The target was a DUF952 domain-containing protein from Gammaproteobacteria, and the sequence used may represent just one domain of it.

Target sequence: MSYLYRVVPKKDWIEALSRGRVPRCPADSRRDRVHMNELVDVELVANLWFSVEEEPVALEVDVSGLTECLRWEARAEEPYGIWPNLYVEGIPAERVVRVLQLKKDIGNAGTGGFMLGETFNG

Starting binder, a 66-residue minibinder: SKFEEAVELIKTGSSRNYLLALLAIKFEIEKSGDREKTAREFLEYVEEKLGSAEFSEEDLEEILEQ

Backbone model:
């Protein structure tokens, strides 16, 4: 099983449960693909781009059936690192196998921040 | 300095280290008395050390909008 991760506001996951697909953020819409992350980067991404008010969660996505839509690419104009991108209209909700909770905590590195907590299916 | 630390991380070419560099500068901006000045000083520092092609101004703009 191959898993990749997407941090989203809770409202986007709720929408996915009703519509069958996770809505794209504006950046993904402009680039016509869905940016994904590896597990090791989930906490960093949450801390960089999300507020407590957005209640971000990390979607654990089974991408084993989506390999033809998956590319590991450098950002087009800025070649610092290779990032997994999923070329779909939106992450199919049925591919989300766990919803990982993120909690704000001051303990990590002494500055506080989102940390992965208990998991939630579906 | 946090600027030097961030630049050294970016230089490694690692996507994870790029995220760590962004987080370090975000913390500096949040601690500063002048967010825009701090971001501008960082951008100037990066351009001096690495050139503009090695850093995304869009990522910095997104941090400032928070």
């Amino acid at each position: 099983m191959s898993y990749l991760y997407r941090v989203v506001p809770k409202k986007d996951w709720i929408e996915a449960l009703s519509r069958g697909r996770v809505p794209r953020c504006p950046a993904d819409s402009r680039r016509d693909r869905v940016h994904m992350n590896e597990l090791v980067d989930v906490e960093l991404v949450a801390n960089l781009w999300f507020s407590v008010e957005e209640e971000p969660v990390a979607l654990e996505v089974d991408v084993s059936g989506l390999t033809e839509c998956l590319r590991w690419e450098a950002r087009a104009e800025e070649p610092y690192g290779i990032w997994p991108n999923l070329y779909v209209e939106g992450i199919p909700a049925e591919r989300v196998v766990r919803v990982l909770q993120l909690k704000k905590d001051i303990g990590n590195a002494g500055t506080g921040g989102f940390m992965l907590g208990e998991t939630f299916n579906g | 300095s946090k600027f030097e630390e961030a630049v050294e991380l970016i230089k490694t070419g690692s996507s994870r280290n790029y995220l760590l560099a962004l987080l370090a500068i975000k913390f500096e901006i949040e601690k500063s008395g002048d967010r825009e000045k701090t971001a501008r000083e960082f951008l100037e520092y990066v351009e001096e050390k690495l050139g503009s092609a090695e850093f995304s101004e869009e990522d910095l703009e997104e941090i400032l909008e928070q």

The site on the target combined the helical residues R31, V40, D41, L44, V45, N47, L48 and W49, the strand residues I82 and W83, and the loop residues N37, R75, A76, P79, Y80 and G81. The starting binder faced it mainly with its second and fourth helices. All structures and binding effects described here were computed, and none was measured. Each trial mutated the binder and was compared with the reference, meaning the best design up to that point.

Trial 1 introduced R16→H in helix 2, and the modelled interaction became much stronger. The arginine had formed a salt bridge with the target's D41, donated a hydrogen bond to the backbone of V40, and lain against V40 and L44. Histidine kept the contact with V40 and hydrogen-bonded to D41. Since it made fewer interactions, the contacts alone did not explain the gain. One possibility is that a compact ring can satisfy the aspartate without the cost of ordering a long, flexible side chain. This design became the reference.

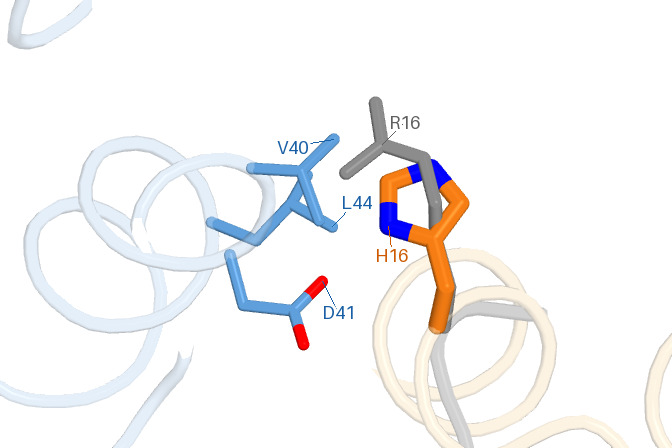
R16→H beside the target's V40, D41 and L44, with the old side chain in gray, the new one in orange and target residues in blue. Here and below, any dashes link polar atoms that lie close in one sampled model; the description keeps to bonds found in a majority of the models.

In trial 2, L23→V, also in helix 2, was predicted to be deleterious. Leucine had rested against both N47 and L48 of the target, whereas valine reached only L48. Valine is one carbon shorter and, being branched at the beta carbon, less suited to a helix, so both reach and helix stability may have suffered. L23 was retained.

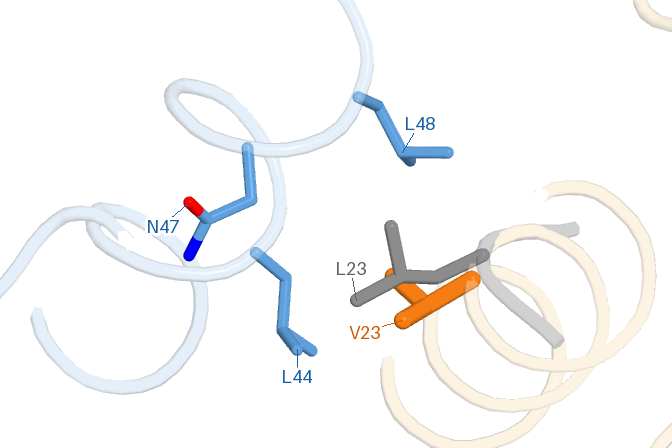
L23→V with the target's L44, N47 and L48.

The pair E54→A/S56→F in helix 4, tested in trial 3, was predicted to stabilize the complex. E54 had touched and hydrogen-bonded to the target's Y80, while the alanine only grazed E77. S56 had been marginally in contact with the target's R75 and E78, and the phenylalanine found no consistent partner in this model. The new contact came from the binder's unchanged F55, which settled against Y80. Removing an acid near the target's E77 and E78, or allowing two aromatic rings to meet, could have helped, but the mutations were not tested separately. Both were carried forward.

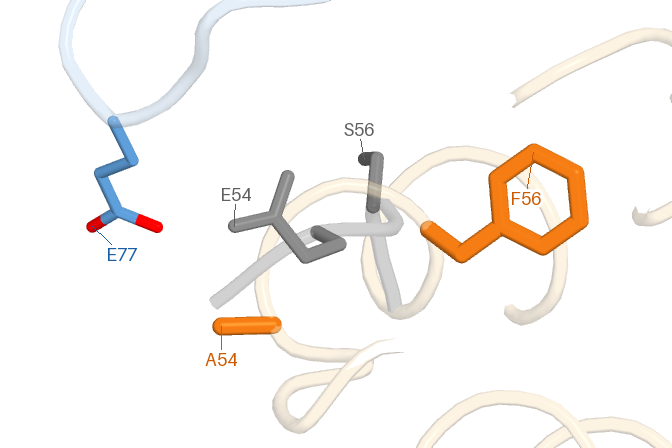
E54→A/S56→F near the target's E77, with the old binder superimposed on the new pose.

Trial 4 combined Y18→L/K26→N in helix 2 and greatly weakened the modelled interaction. Y18 had hydrogen-bonded to the target's R75 and leaned on W83; leucine touched both but could not form the hydrogen bond. K26 had lain along the target's L48 and bonded to the backbone of N47 and L48, whereas the shorter asparagine hardly reached L48. The binder's L19 and L22 also lost their contacts with L48 and W49, respectively, although H16 gained one with L44. Losing polar anchors at two points along the helix may have loosened the hydrophobic contacts between them. The reference was unchanged.

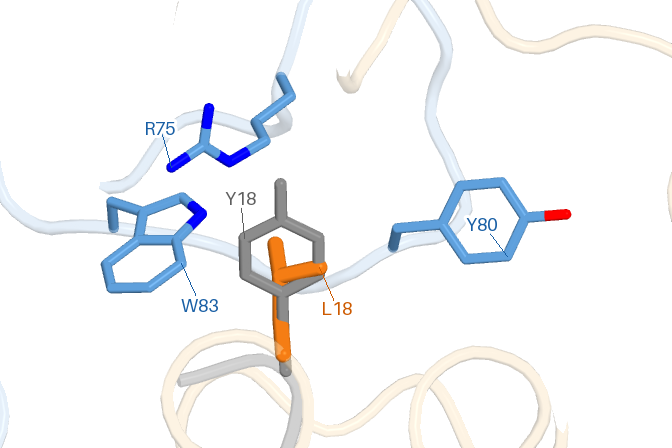
Y18→L with the target's R75, Y80 and W83.

K26→A/L50→F, in trial 5, was predicted to be strongly deleterious. Alanine gave up both of the lysine's hydrogen bonds to the target backbone and only brushed L48. In helix 3, L50 had been at the very edge of the target's Y80, and phenylalanine made no lasting target contact. A new contact between the binder's Q66 and the target's W49 evidently did not compensate. The lysine was the more obvious loss, although a bulkier residue at position 50 could also have disturbed the binder's fold. Neither mutation was kept.

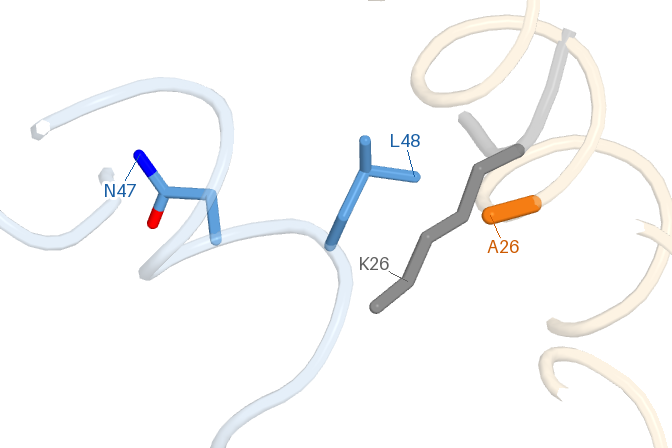
K26→A with the target's N47 and L48.

With H16→R/L23→Q in trial 6, the modelled interaction grew weaker. Arginine recovered its salt bridge with the target's D41 and its hydrogen bond to the V40 backbone, in place of the histidine's contacts. Glutamine left the target's N47 and L48 and touched L44 instead. The result agreed with the earlier single mutations at both positions and suggested that a polar amide was a poor substitute for leucine here, though the two effects could not be separated. H16 and L23 stayed.

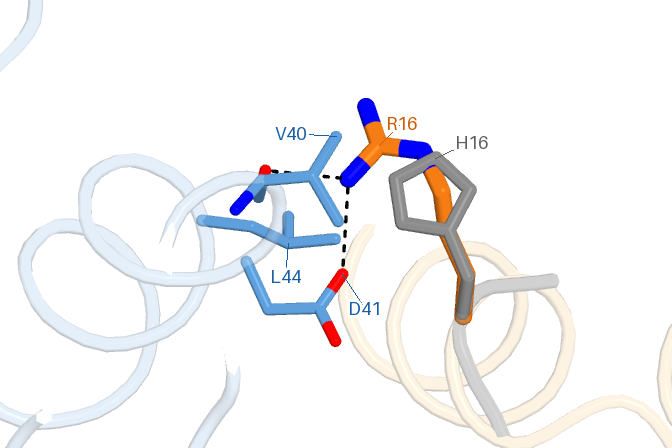
H16→R with the target's V40, D41 and L44.

Trial 7, K31→A/F55→L, was predicted to be neutral. The binder's position 31, in helix 2, had no persistent target contact as either lysine or alanine. F55 had covered the target's E78 and Y80, and leucine held on to Y80 alone. A sizeable aliphatic side chain therefore seemed able to stand in for the ring. With no predicted gain, the reference remained as it was.

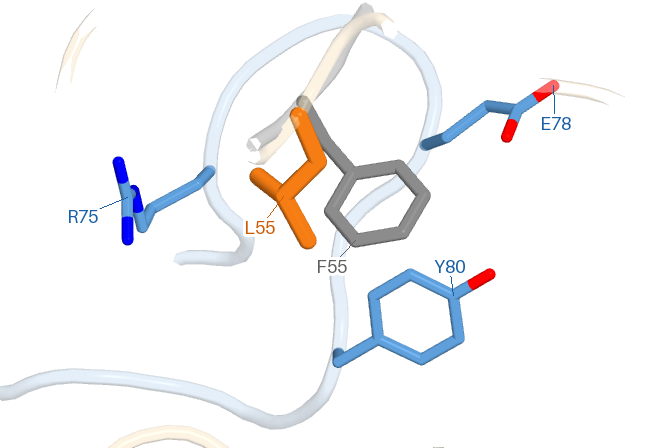
F55→L with the target's R75, E78 and Y80.

In trial 8, S15→Q/H16→I in helix 2 was predicted to destabilize the complex severely. The small S15 had sat against the target's G81 and W83. Glutamine kept W83 and reached across to hydrogen-bond with D41, while isoleucine abandoned the histidine's partners, V40 and D41, for L44. Farther along the helix, the binder's K26 stopped lying against L48. Supplying the D41 hydrogen bond from the neighbouring position was thus not enough, perhaps because the larger residue at 15 or the branched one at 16 shifted the helix. The pair was discarded.

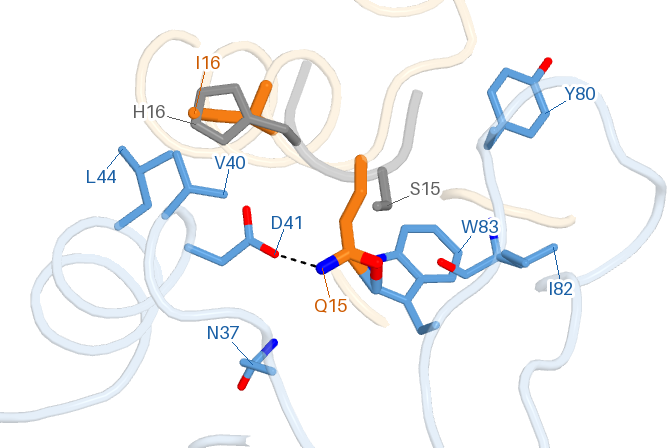
S15→Q/H16→I among the target's N37, V40, D41, L44, Y80, I82 and W83.

Trial 9 made I63→N/Q66→F, and the modelled interaction was far weaker. I63, in helix 4, had pressed against the target's W49. Asparagine still touched it, but a polar amide is generally a poorer partner for the hydrophobic surface of an indole. Q66, the binder's last residue, had hydrogen-bonded to the backbone of the target's L48, and phenylalanine made no stable contact. The binder's L19 did pick up W49, yet either mutation could plausibly have outweighed that. Neither was adopted.

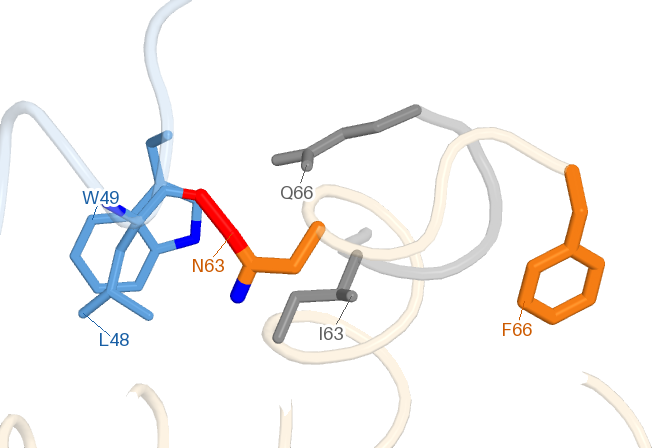
I63→N/Q66→F with the target's L48 and W49.

A53→S, in trial 10, left the modelled interaction essentially unchanged. This position lay in the loop before helix 4, and neither residue engaged the target consistently. A small polar change away from the interface probably had little to act on. A53 remained in the reference.

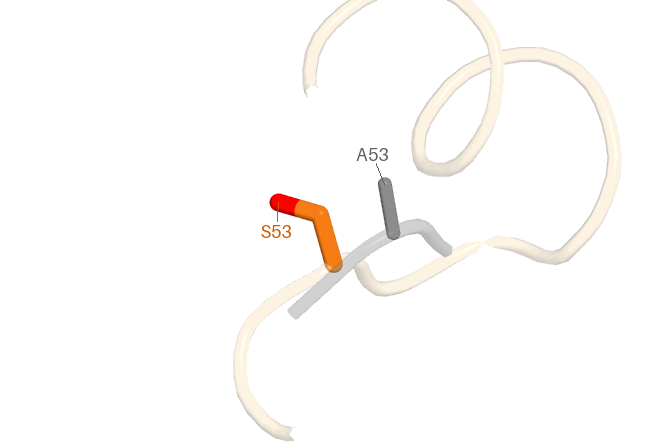
A53→S, with no target residue close enough to be drawn.

Trial 11 paired K26→L/F55→A and was predicted to be highly deleterious. Leucine preserved the nonpolar contact with the target's L48 but could not hydrogen-bond to the backbone. Alanine at 55 touched R75 and Y80, rather than E78 and Y80, with much less surface to offer. The binder's E62 moved from W49 to a salt bridge with the target's R30, and Q66 lost its bond to L48, while Y18 gained Y80 and L19 gained W49. Asparagine, alanine and leucine at 26 had now all accompanied large predicted losses, which pointed to the lysine's long reach and charged tip, although each came with a second mutation. The reference stood.

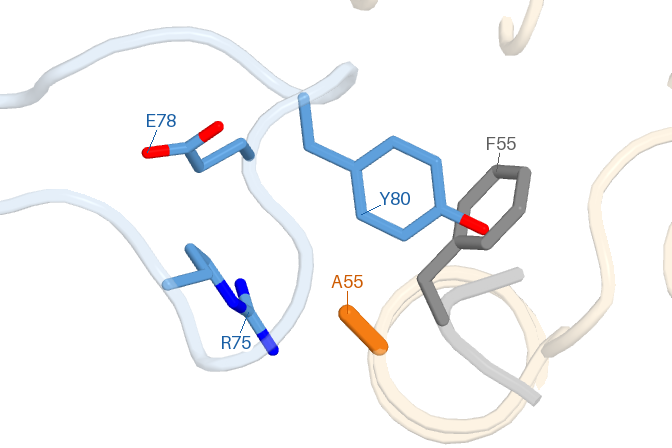
F55→A with the target's R75, E78 and Y80.

F3→K/L20→K strengthened the modelled interaction in trial 12. Position 3, in helix 1, had no steady partner on the target before or after. In helix 2, K20 lay against the target's L44 as leucine had, presumably using the hydrocarbon part of its side chain. Elsewhere the binder's Y18 gained contact with Y80, S52 formed a backbone hydrogen bond to Y80, and F55 met R75, while the backbone bond between the binder's G13 and the target's G81 disappeared. This rearrangement, or added positive charge facing an acidic target, may have been responsible, but neither lysine could be credited alone. Both entered the reference.

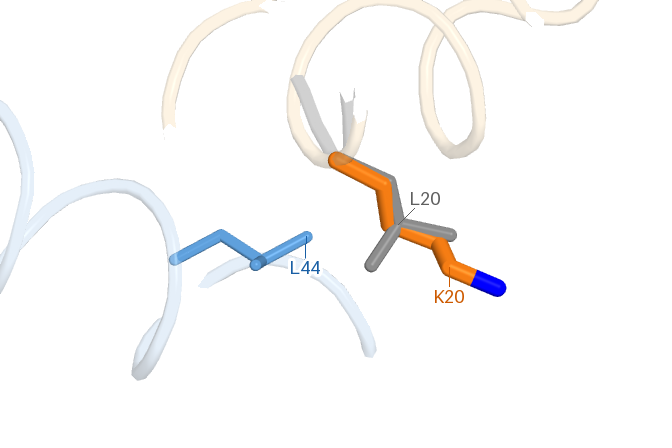
L20→K beside the target's L44.

Trial 13 applied H16→R by itself and was predicted to destabilize the complex. Arginine again made the salt bridge with the target's D41, the bond to the V40 backbone and contacts with V40 and L44. The binder's S15 also gained a hydrogen bond to the I82 backbone, and E58 a salt bridge with the target's R30. As in trial 1, the longer list of contacts belonged to the less favored design and did not account for the result. Histidine was retained.

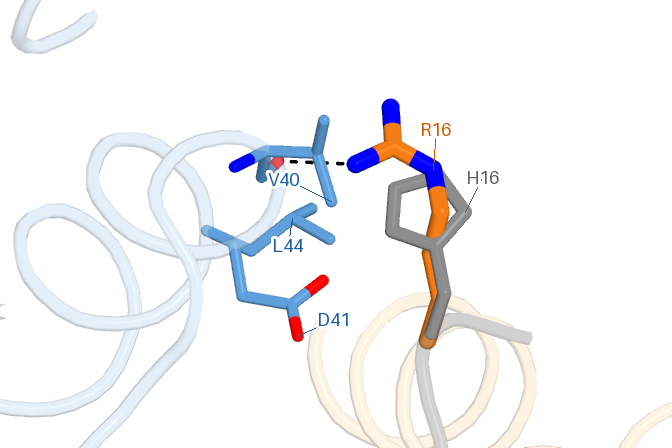
H16→R with the target's V40, D41 and L44.

In trial 14, G13→T/F55→P made the modelled interaction much weaker. G13, in the loop before helix 2, had skimmed the target's P79 and G81, and threonine added only a faint contact with Y80. F55 had rested on R75 and A76, whereas proline touched E78 and Y80 and made a backbone hydrogen bond to R75. The binder's Y18 gained contact and a hydrogen bond with R75, but S52 lost its bond to Y80. Both mutations restrict the backbone, so strain in the loop or near the start of helix 4 was a possible cause. They were not carried forward.

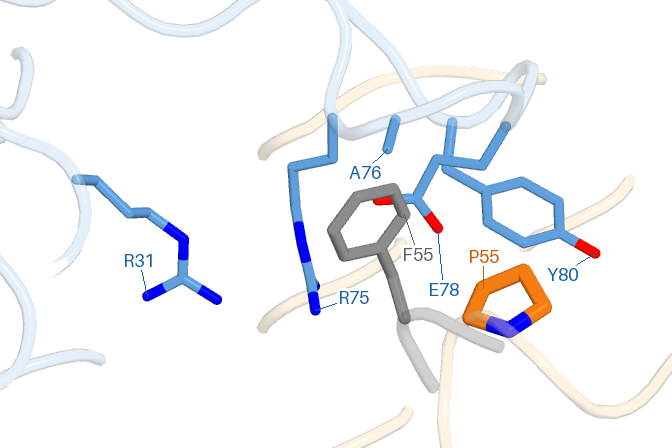
F55→P with the target's R31, R75, A76, E78 and Y80.

The single mutation D59→A in helix 4, trial 15, was predicted to destabilize the complex substantially. The aspartate had formed a salt bridge with the target's R75 while sitting against W49. Alanine lost the bridge and scarcely reached W49. The binder's F55 moved off R75 and touched P79, and the bond from S52 to Y80 was lost. D59 probably both balanced the arginine's charge and helped position this part of the binder, and it stayed in the reference.

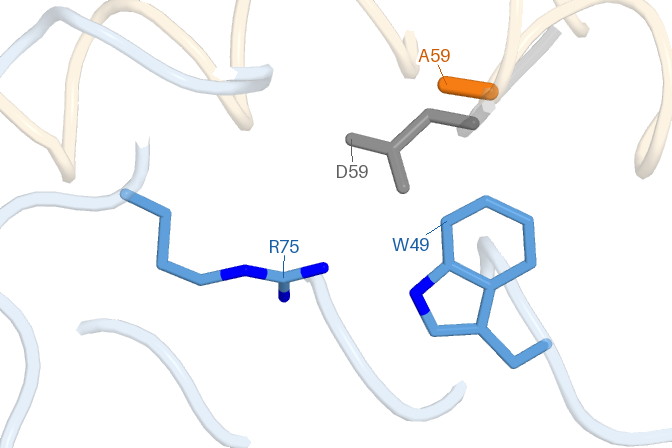
D59→A with the target's W49 and R75.

Trial 16, Q66→I, was predicted to be strongly deleterious. Glutamine's hydrogen bond to the backbone of the target's L48 vanished, and isoleucine found no regular contact. The binder's S15 and A54 gained backbone hydrogen bonds with Y80 as S52 lost its own, and F56 replaced F55 against R75. Together with the phenylalanine in trial 9, this suggested that the terminal position needed a hydrogen-bonding side chain rather than hydrophobic bulk. Q66 was kept.

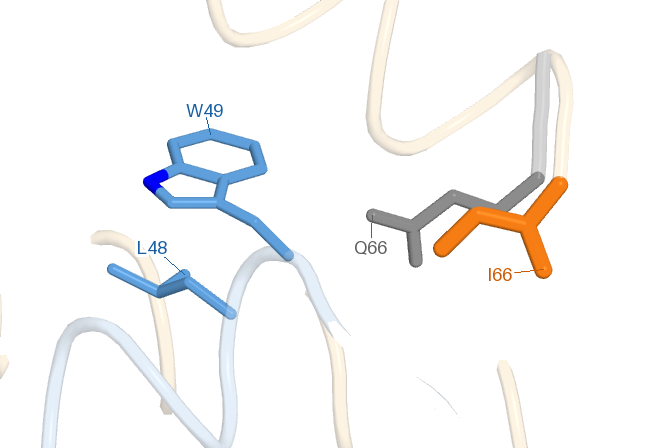
Q66→I with the target's L48 and W49.

The best design overall came from trial 12 and carried F3→K/R16→H/L20→K/E54→A/S56→F. Its interface was modelled with confidence, and its predicted interaction was much stronger than that of the starting binder.

Final sequence: SKKEEAVELIKTGSSHNYLKALLAIKFEIEKSGDREKTAREFLEYVEEKLGSAAFFEEDLEEILEQ

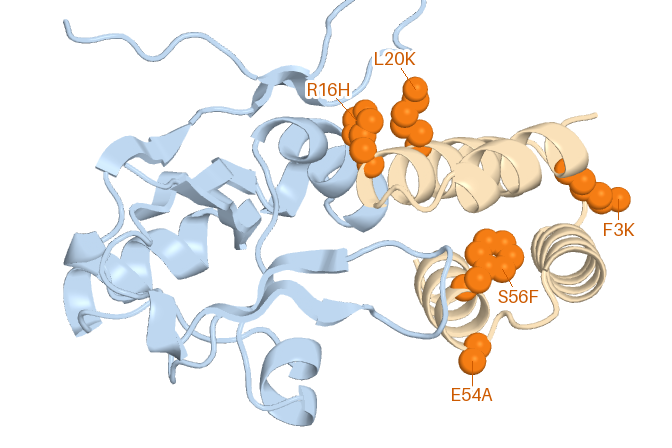
The whole final complex, with the target in pale blue, the binder in pale orange and side chains that differ from the start as orange spheres.

Overall, the predictions favored a hydrophobic core held by specific polar contacts. The binder's L19, L22, L23 and I63 covered the target's L44, L48, W49 and W83, and leucine was preferred to valine at 23. Around them, the models favored histidine over arginine at 16 beside the target's D41, aspartate at 59 opposite R75, and glutamine at 66 bonding to the L48 backbone. Lysine at 26, reaching the backbone of N47 and L48, also appeared important, though it was only changed in pairs. The binder's Y18, F55 and F56 met the target's R75, A76 and Y80 region in the final model, with leucine apparently tolerated at 55. Position 20 accepted lysine, and positions 31 and 53 appeared permissive. The predictions argued against trading the polar anchors for nonpolar residues and, less certainly, against polar residues at 23 and 63, more bulk at 13 and 15, and alanine or proline at 55. Extra contacts alone did not reliably signal stronger predicted binding.